An exposed β-strand beside a helix poses a mixed chemical problem: a binder must accommodate backbone hydrogen-bonding groups, hydrophobic side chains and charges of both signs within a small area. Such a site on a phage tail assembly protein from Pseudomonadota was the target for a nanobody.

Target sequence: MASEIRITPTSEEVYRVQVSGKTETMHSVSMTDLDYERLTGGIKPKEQLVLFAFEFLLKREENTSILREFSICKISEYFPEFDKEVTDWSKL

Starting nanobody: QVQLQESGGGLVQAGGSLRLSCAASGNISNIYYYGWYRQAPGKERELVASIYRSGYIGYADSVKGRFTISRDNAKNTVYLQMNSLKPEDTAVYYCAARERRLLGGGDTVYRINDYWGQGTQVTVSS

In silico complex, binder last:
């Protein structure tokens, strides 16, 4: 259902993510430099990780079920495979 | 709309080489990513090589050192040079592209659905 994702950095550690589809939703995602480095080894641009995370979530749930505000590290508490999938994706 | 057309597949002996091409046409100015994917019979489609507009290049572990992705901007074509081919490389190879629009001020809109070519068969005989 979602067709587009708009990503806007609002600070060094926070991104606003707007998901467009049948219902439009807005999310605030935080990511510390430490979490970014741990997840990707610093290879992929931070915004690409935010995009990956939302694509990962949208394969599993509707955008209306995604939390309005969360840390990127929170994803693995709900979907334990997230960290491995990020690591695998970061090599590509 | 973006159209992608793969070519260069065929039958080759193990240890041989092939060069795949992906010609992109249409409104391609906002494409920021090309990927080569493959799907063997009974398996899920997997990404094997990627190239970003920024110049970043990635490879799956199974092809690293053997495959090389490259881009010719003048021809709007992405290549996959496949060397030291193995029977397990047998698959249909697909080119995909991803689109984004930069709106200024760091604001970026990404299209979720990728553009895909129709695929080209690569068969590696032992």
């Amino acid at each position: 259902m979602a067709s587009e994702i708009r990503i806007t950095p609002t600070s060094e550690e926070v991104y606003r993510v707007q998901v467009s589809g049948k219902t439009e939703t807005m999310h605030s995602v935080s990511m510390t430099d430490l979490d970014y480095e741990r997840l990707t080894g610093g290879i992929k641009p931070k915004e690409q990780l935010v995009l990956f995370a939302f694509e990962f979530l949208l394969k599993r749930e509707e955008n209306t079920s995604i939390l309005r505000e969360f840390s990127i590290c929170k994803i693995s508490e709900y979907f334990p495979e997230f960290d491995k999938e990020v690591t695998d994706w970061s090599k590509l | 709309q973006v159209q992608l057309q793969e070519s260069g597949g065929g039958l080759v002996q193990a240890g041989g080489s092939l060069r795949l091409s992906c010609a992109a046409s249409g409104n391609i100015s906002n494409i920021y990513y090309y990927g080569w994917y493959r799907q063997a019979p009974g398996k899920e489609r997997e990404l094997v090589a990627s190239i970003y507009r920024s110049g970043y290049i990635g490879y799956a572990d199974s092809v690293k050192g053997r495959f090389t992705i490259s881009r010719d901007n003048a021809k709007n074509t992405v290549y996959l040079q496949m060397n030291s081919l193995k029977p397990e490389d047998t698959a249909v190879y697909y080119c995909a592209a991803r689109e984004r629009r930069l709106l200024g001020g760091g604001d970026t809109v990404y299209r979720i659905n990728d553009y895909w070519g129709q695929g080209t068969q690569v068969t590696v005989s032992s």

Every structure described here, and every gain, loss or absence of change, was estimated by computation rather than measured. Residues are numbered sequentially along each chain, not by an antibody scheme.

In the starting model, the binder's third complementarity-determining region (CDR3) ran along the target strand from Ser3 to Thr8, while CDR2 and the framework lay near target Lys44, Lys91 and Leu92. Each variant was made from, and compared with, the incumbent, meaning the best design so far.

## Variant 1: p.Ser50Gln

The edit p.Ser50Gln, in CDR2, made predicted affinity much lower. Serine had only grazed Leu92, the target's last residue, and with glutamine the binder could not be placed reliably. The longer side chain may have lacked room, although no dependable model showed a clash.

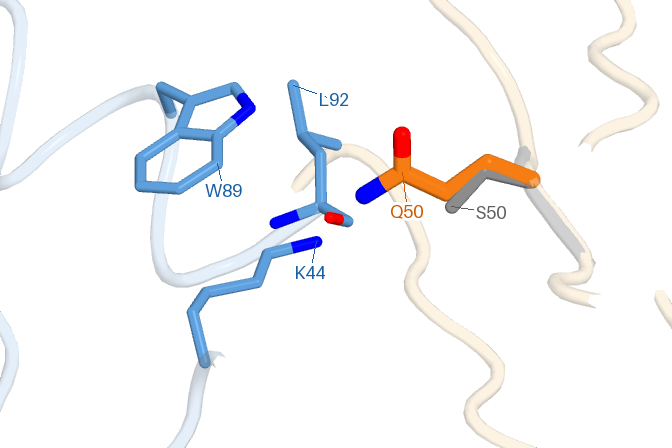
The p.Ser50Gln variant laid onto the earlier pose, with the old side chain in gray, the new one in orange and target Lys44, Trp89 and Leu92 in blue. These views use one predicted model apiece and draw its polar contacts as dashes; a bond that most other predictions lack is treated as absent in the text.

## Variant 2: p.Gly58Asn

With p.Gly58Asn, also in CDR2, the variant greatly underperformed the incumbent in silico. Glycine had made marginal contact with target Lys91 and Leu92, whereas asparagine gave no credible complex. Glycine fits tight spaces and permits unusual backbone angles, and either property could have mattered.

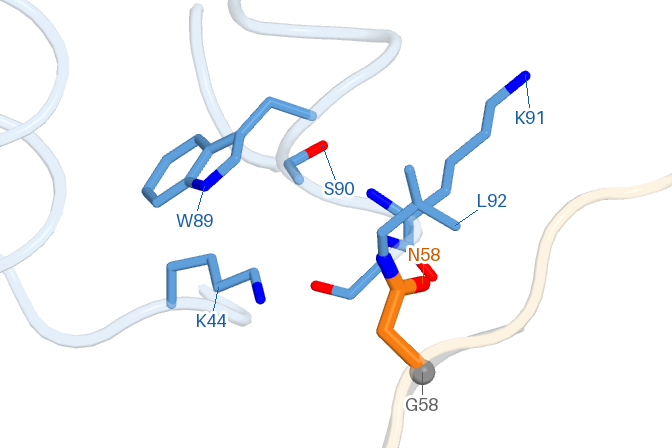
The p.Gly58Asn variant laid onto the earlier pose, with target Lys44, Trp89, Ser90, Lys91 and Leu92.

## Variant 3: p.Asp107Tyr

After p.Asp107Tyr in CDR3, predicted affinity was far lower. Aspartate had formed a salt bridge with target Arg6 and a hydrogen bond with Thr8. Tyrosine rested against Arg6, Ile7 and Thr8 but made neither polar interaction, and binder Thr108 also lost its hydrogen bond to target Glu47. Aromatic packing apparently could not repay these losses.

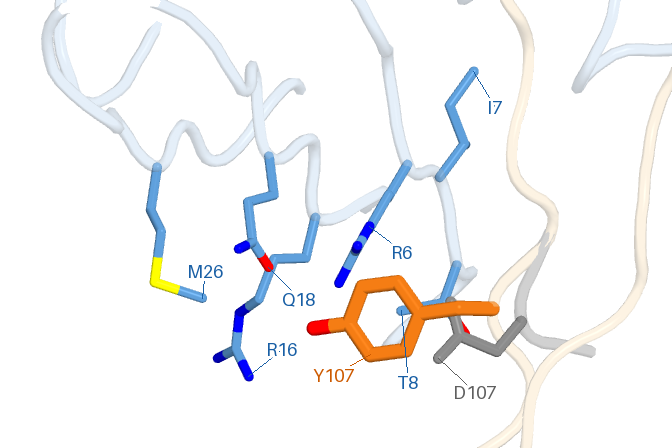
The edit p.Asp107Tyr, with target Arg6, Ile7, Thr8, Arg16, Gln18 and Met26.

## Variant 4: p.Tyr56Asp

The variant carrying p.Tyr56Asp in CDR2 outperformed the starting design in silico and became the incumbent. Tyrosine had packed against target Ile43, Lys44 and Leu92, but aspartate made no persistent contact. The hydrogen bond from binder Tyr52 to target Lys44 disappeared, as did the salt bridge from binder Asp61 to target Lys91. The contacts therefore did not explain the gain, though a negative charge near these lysines might have helped at longer range.

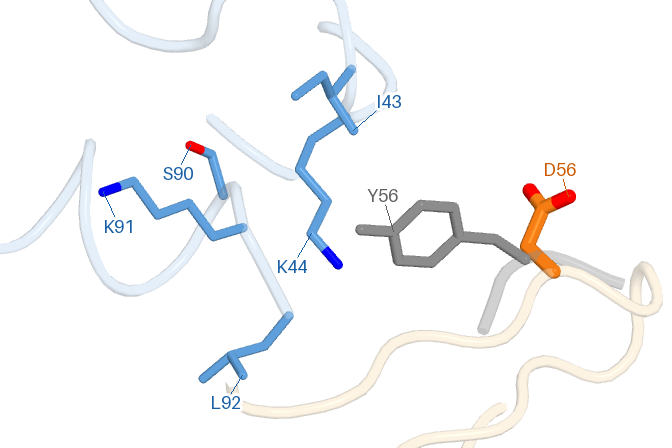
The edit p.Tyr56Asp, with target Ile43, Lys44, Ser90, Lys91 and Leu92.

## Variant 5: p.Asp107Trp

Introducing p.Asp107Trp into CDR3 gave lower predicted affinity than that of the new incumbent. The indole spread across target Arg6, Ile7, Thr8, Arg16 and Met26, and the backbone of binder Gly106 gained a hydrogen bond to Thr8. As with tyrosine, however, the aspartate's salt bridge and hydrogen bond were gone. The broader contact may have offset part of that cost.

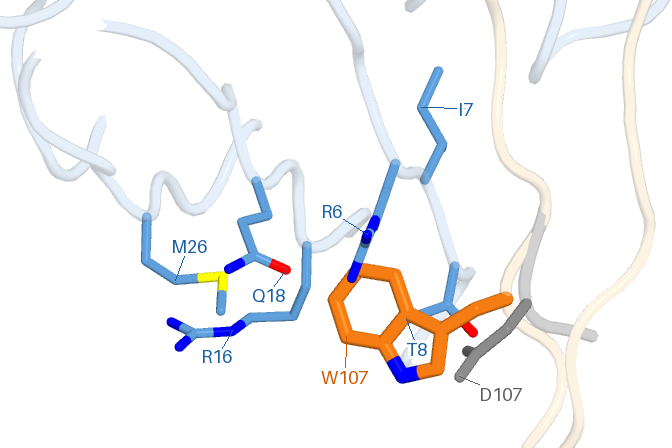
The edit p.Asp107Trp, with target Arg6, Ile7, Thr8, Arg16, Gln18 and Met26.

## Variant 6: p.Val109Tyr

The CDR3 edit p.Val109Tyr left predicted affinity much lower. Valine had nestled against target Glu4 and Arg6, and with tyrosine no trustworthy arrangement emerged. Valine is compact and β-branched, which favors an extended backbone, so a large ring may have disturbed the pairing of the two strands.

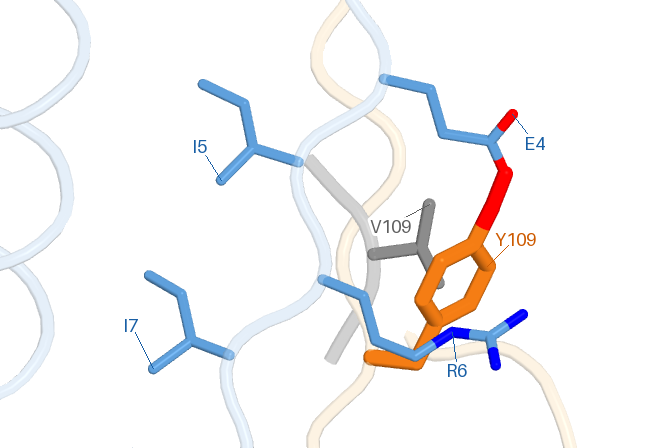
The edit p.Val109Tyr, with target Glu4, Ile5, Arg6 and Ile7.

## Variant 7: p.Val109Asp

At the same position, p.Val109Asp underperformed by a wide margin in silico. The binder adopted a different pose, in which aspartate had no lasting target contact to replace valine's packing against Glu4 and Arg6. Aspartate could in principle pair with that arginine, but it is a poor strand former and might have been repelled by the glutamate. Avoiding bulk was evidently not enough.

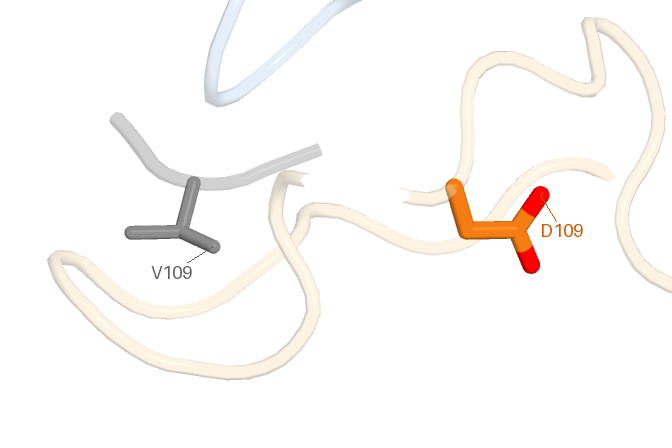
The edit p.Val109Asp, with the earlier binder laid onto the new pose and no target residue near enough to draw.

## Variant 8: p.Tyr59Met

With p.Tyr59Met in CDR2, predicted affinity was essentially unchanged, and the incumbent was retained. Both tyrosine and methionine only brushed target Lys91 and Leu92. The aromatic ring and its hydroxyl thus seemed to offer little that a flexible hydrophobic chain could not.

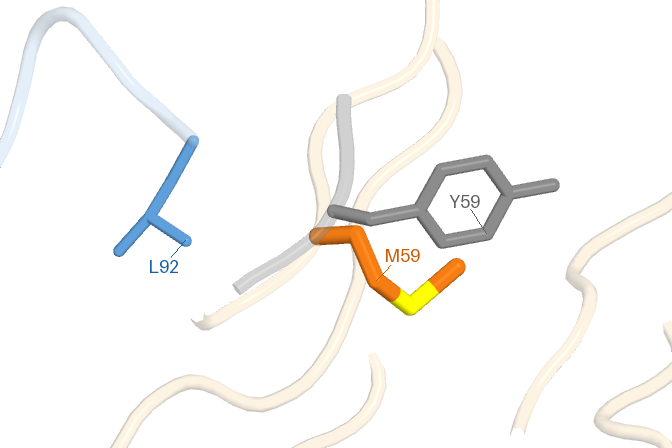
The edit p.Tyr59Met, with target Leu92.

## Variant 9: p.Arg100Thr

The variant bearing p.Arg100Thr in CDR3 had far lower predicted affinity. Arginine had made only glancing contact with target Gln48, yet threonine left the binding geometry uncertain. So slight a contact did not account for the result. The arginine may instead have supported the loop's shape.

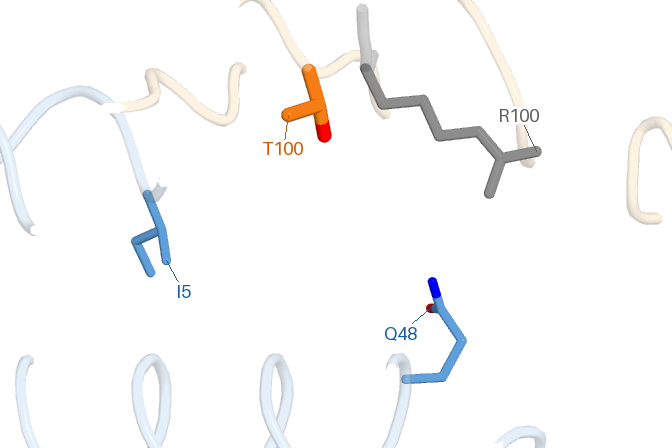
The p.Arg100Thr variant laid onto the earlier pose, with target Ile5 and Gln48.

## Variant 10: p.Tyr110Trp

In silico, the CDR3 edit p.Tyr110Trp greatly underperformed the incumbent. Tyrosine had paired its backbone with target Ile5, packed against Ile7, Glu47 and Leu51, and hydrogen-bonded to Glu47 and Gln48, thereby linking strand and helix. Tryptophan yielded no reliable complex. Although aromatic, it is larger and lacks the hydroxyl, so it probably matched neither the space nor the polar partners.

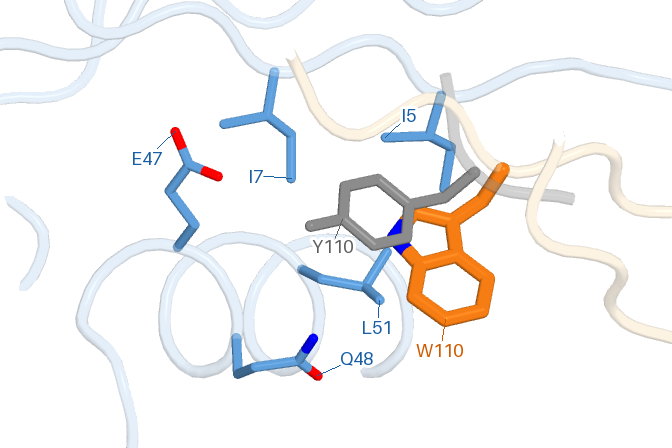
The edit p.Tyr110Trp, with target Ile5, Ile7, Glu47, Gln48 and Leu51.

## Variant 11: p.Asp107Phe

Following p.Asp107Phe in CDR3, predicted affinity was much lower. Phenylalanine packed only against target Thr8, giving up the hydrogen bond to that residue and the salt bridge to Arg6. Tyrosine, tryptophan and phenylalanine had all removed the carboxylate, which suggested its loss as their shared defect.

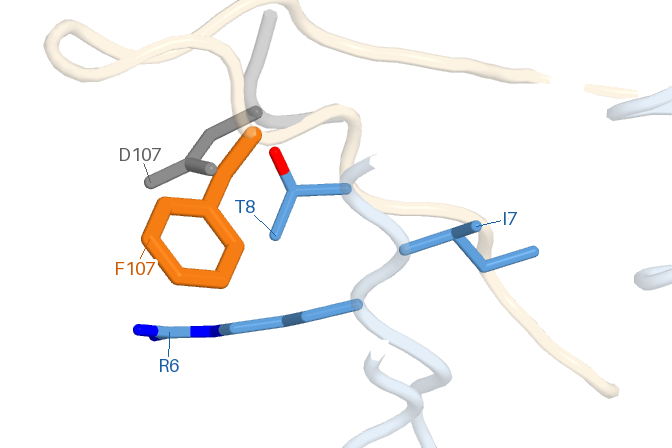
The edit p.Asp107Phe, with target Arg6, Ile7 and Thr8.

## Variant 12: p.Ile112Pro

Further along CDR3, p.Ile112Pro underperformed heavily in silico. Isoleucine had lain against target Ala2, Ser3, Glu4 and Ile5 and shared a backbone hydrogen bond with Ser3. Proline kept only the packing against Ser3, plausibly because it lacks an amide hydrogen and interrupts strand pairing. Added contacts elsewhere, including a salt bridge from binder Arg111 to target Glu4, did not compensate.

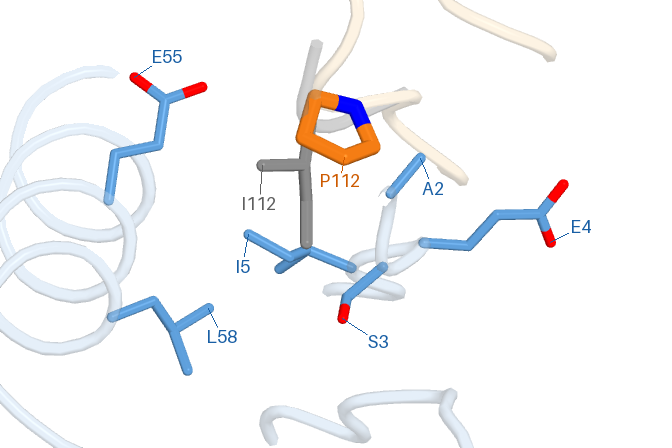
The edit p.Ile112Pro, with target Ala2, Ser3, Glu4, Ile5, Glu55 and Leu58.

## Variant 13: p.Arg98Ile

Near the start of CDR3, p.Arg98Ile gave far lower predicted affinity. Arginine had formed a salt bridge with target Glu55, which the shorter, uncharged isoleucine scarcely reached. Binder Tyr110 also lost its hydrogen bond to target Gln48, and binder Ile112 lost some packing. Although binder Tyr52 engaged Gln48 and binder Asp61 regained target Lys91, the Glu55 bridge appeared more valuable, perhaps because it held CDR3 in place.

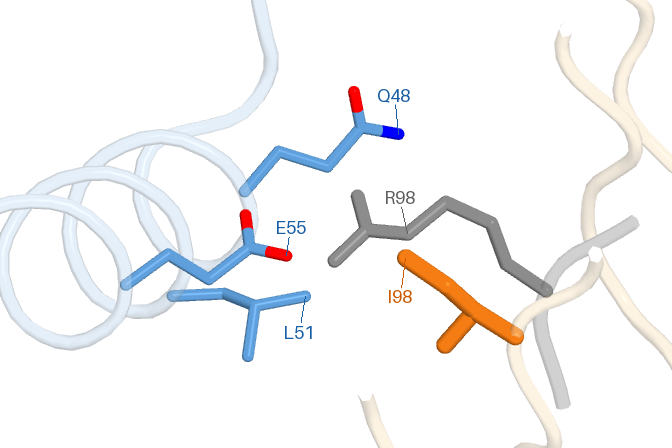
The edit p.Arg98Ile, with target Gln48, Leu51 and Glu55.

## Variant 14: p.Gly106Phe

With p.Gly106Phe, in the glycine-rich stretch of CDR3, the variant severely underperformed in silico. Glycine had skimmed target Ile7, Thr8, Pro9 and Glu47, and the phenylalanine variant found no well-defined position on the target. The loop may have needed a small, flexible residue to turn toward the target strand.

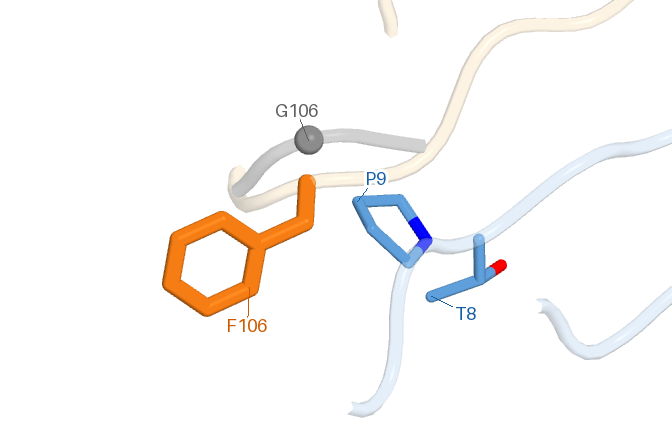
The edit p.Gly106Phe, with target Thr8 and Pro9.

## Variant 15: p.Tyr33Trp

The CDR1 edit p.Tyr33Trp gave higher predicted affinity, and this variant became the incumbent. Neither tyrosine nor tryptophan touched the target consistently, so the gain had no direct explanation in this residue's contacts. One possibility was that the larger ring improved packing within the nanobody and steadied its loops.

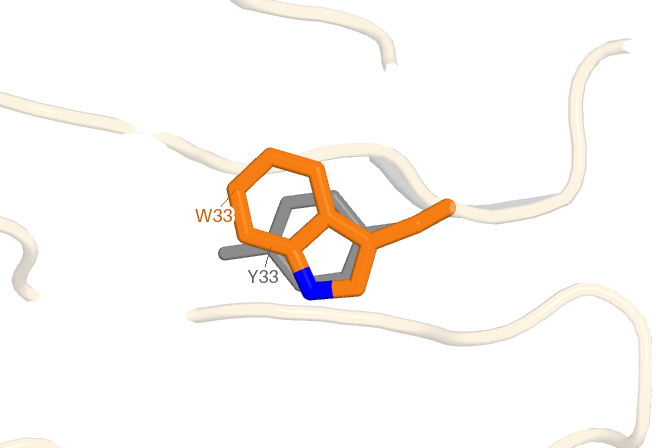
The edit p.Tyr33Trp, with no target residue near enough to draw.

## Variant 16: p.Tyr110Gln

For p.Tyr110Gln in CDR3, predicted affinity was much lower. Tyrosine's contacts with the target strand and helix gave way to a complex that could not be modelled with confidence. Glutamine can form hydrogen bonds but has no ring to lay against target Ile7 and Leu51. Together with the tryptophan result, this suggested a need for both tyrosine's shape and its polar tip.

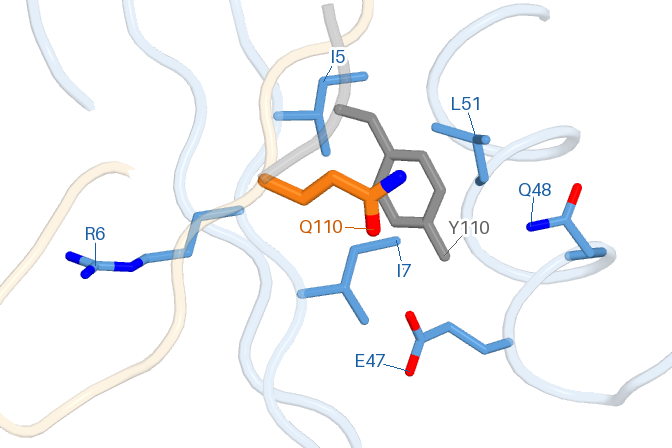
The p.Tyr110Gln variant laid onto the earlier pose, with target Ile5, Arg6, Ile7, Glu47, Gln48 and Leu51.

## The resulting design

The best design carried p.Tyr33Trp and p.Tyr56Asp, and it greatly outperformed the starting nanobody in silico.

Final sequence: QVQLQESGGGLVQAGGSLRLSCAASGNISNIYWYGWYRQAPGKERELVASIYRSGDIGYADSVKGRFTISRDNAKNTVYLQMNSLKPEDTAVYYCAARERRLLGGGDTVYRINDYWGQGTQVTVSS

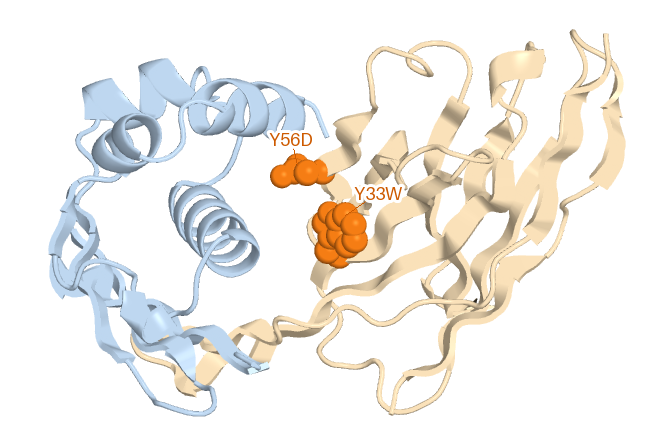
The whole final complex, with the target in pale blue, the binder in pale orange and the side chains that differ from the start as orange spheres.

Its interface was predicted with confidence and rested mainly on CDR3, where binder Thr108, Tyr110 and Ile112 paired their backbones with target Ile7, Ile5 and Ser3, respectively. At the target's C-terminus, Leu92 packed against binder Leu47 and hydrogen-bonded through its backbone to binder Ser50. Target Lys91 made a backbone hydrogen bond with binder Tyr59 and, once again, a salt bridge with binder Asp61.

For this target, the predictions favored an extended CDR3 with a compact valine at 109, a tyrosine at 110 spanning strand and helix, and a hydrophobic residue capable of backbone pairing at 112. They also favored complementary charges around that segment, with binder Asp107 facing target Arg6 and binder Arg98 facing target Glu55. Binder Arg101 likewise paired with target Glu4 but was never varied. The predictions disfavored aromatics at 107, tyrosine or aspartate at 109, tryptophan or glutamine at 110, proline at 112, the shorter neutral residues tried at 98 and 100, and added bulk at 50, 58 and 106. They favored preserving the central contacts while placing tryptophan at 33 and aspartate at 56, where neither made steady contact with the target.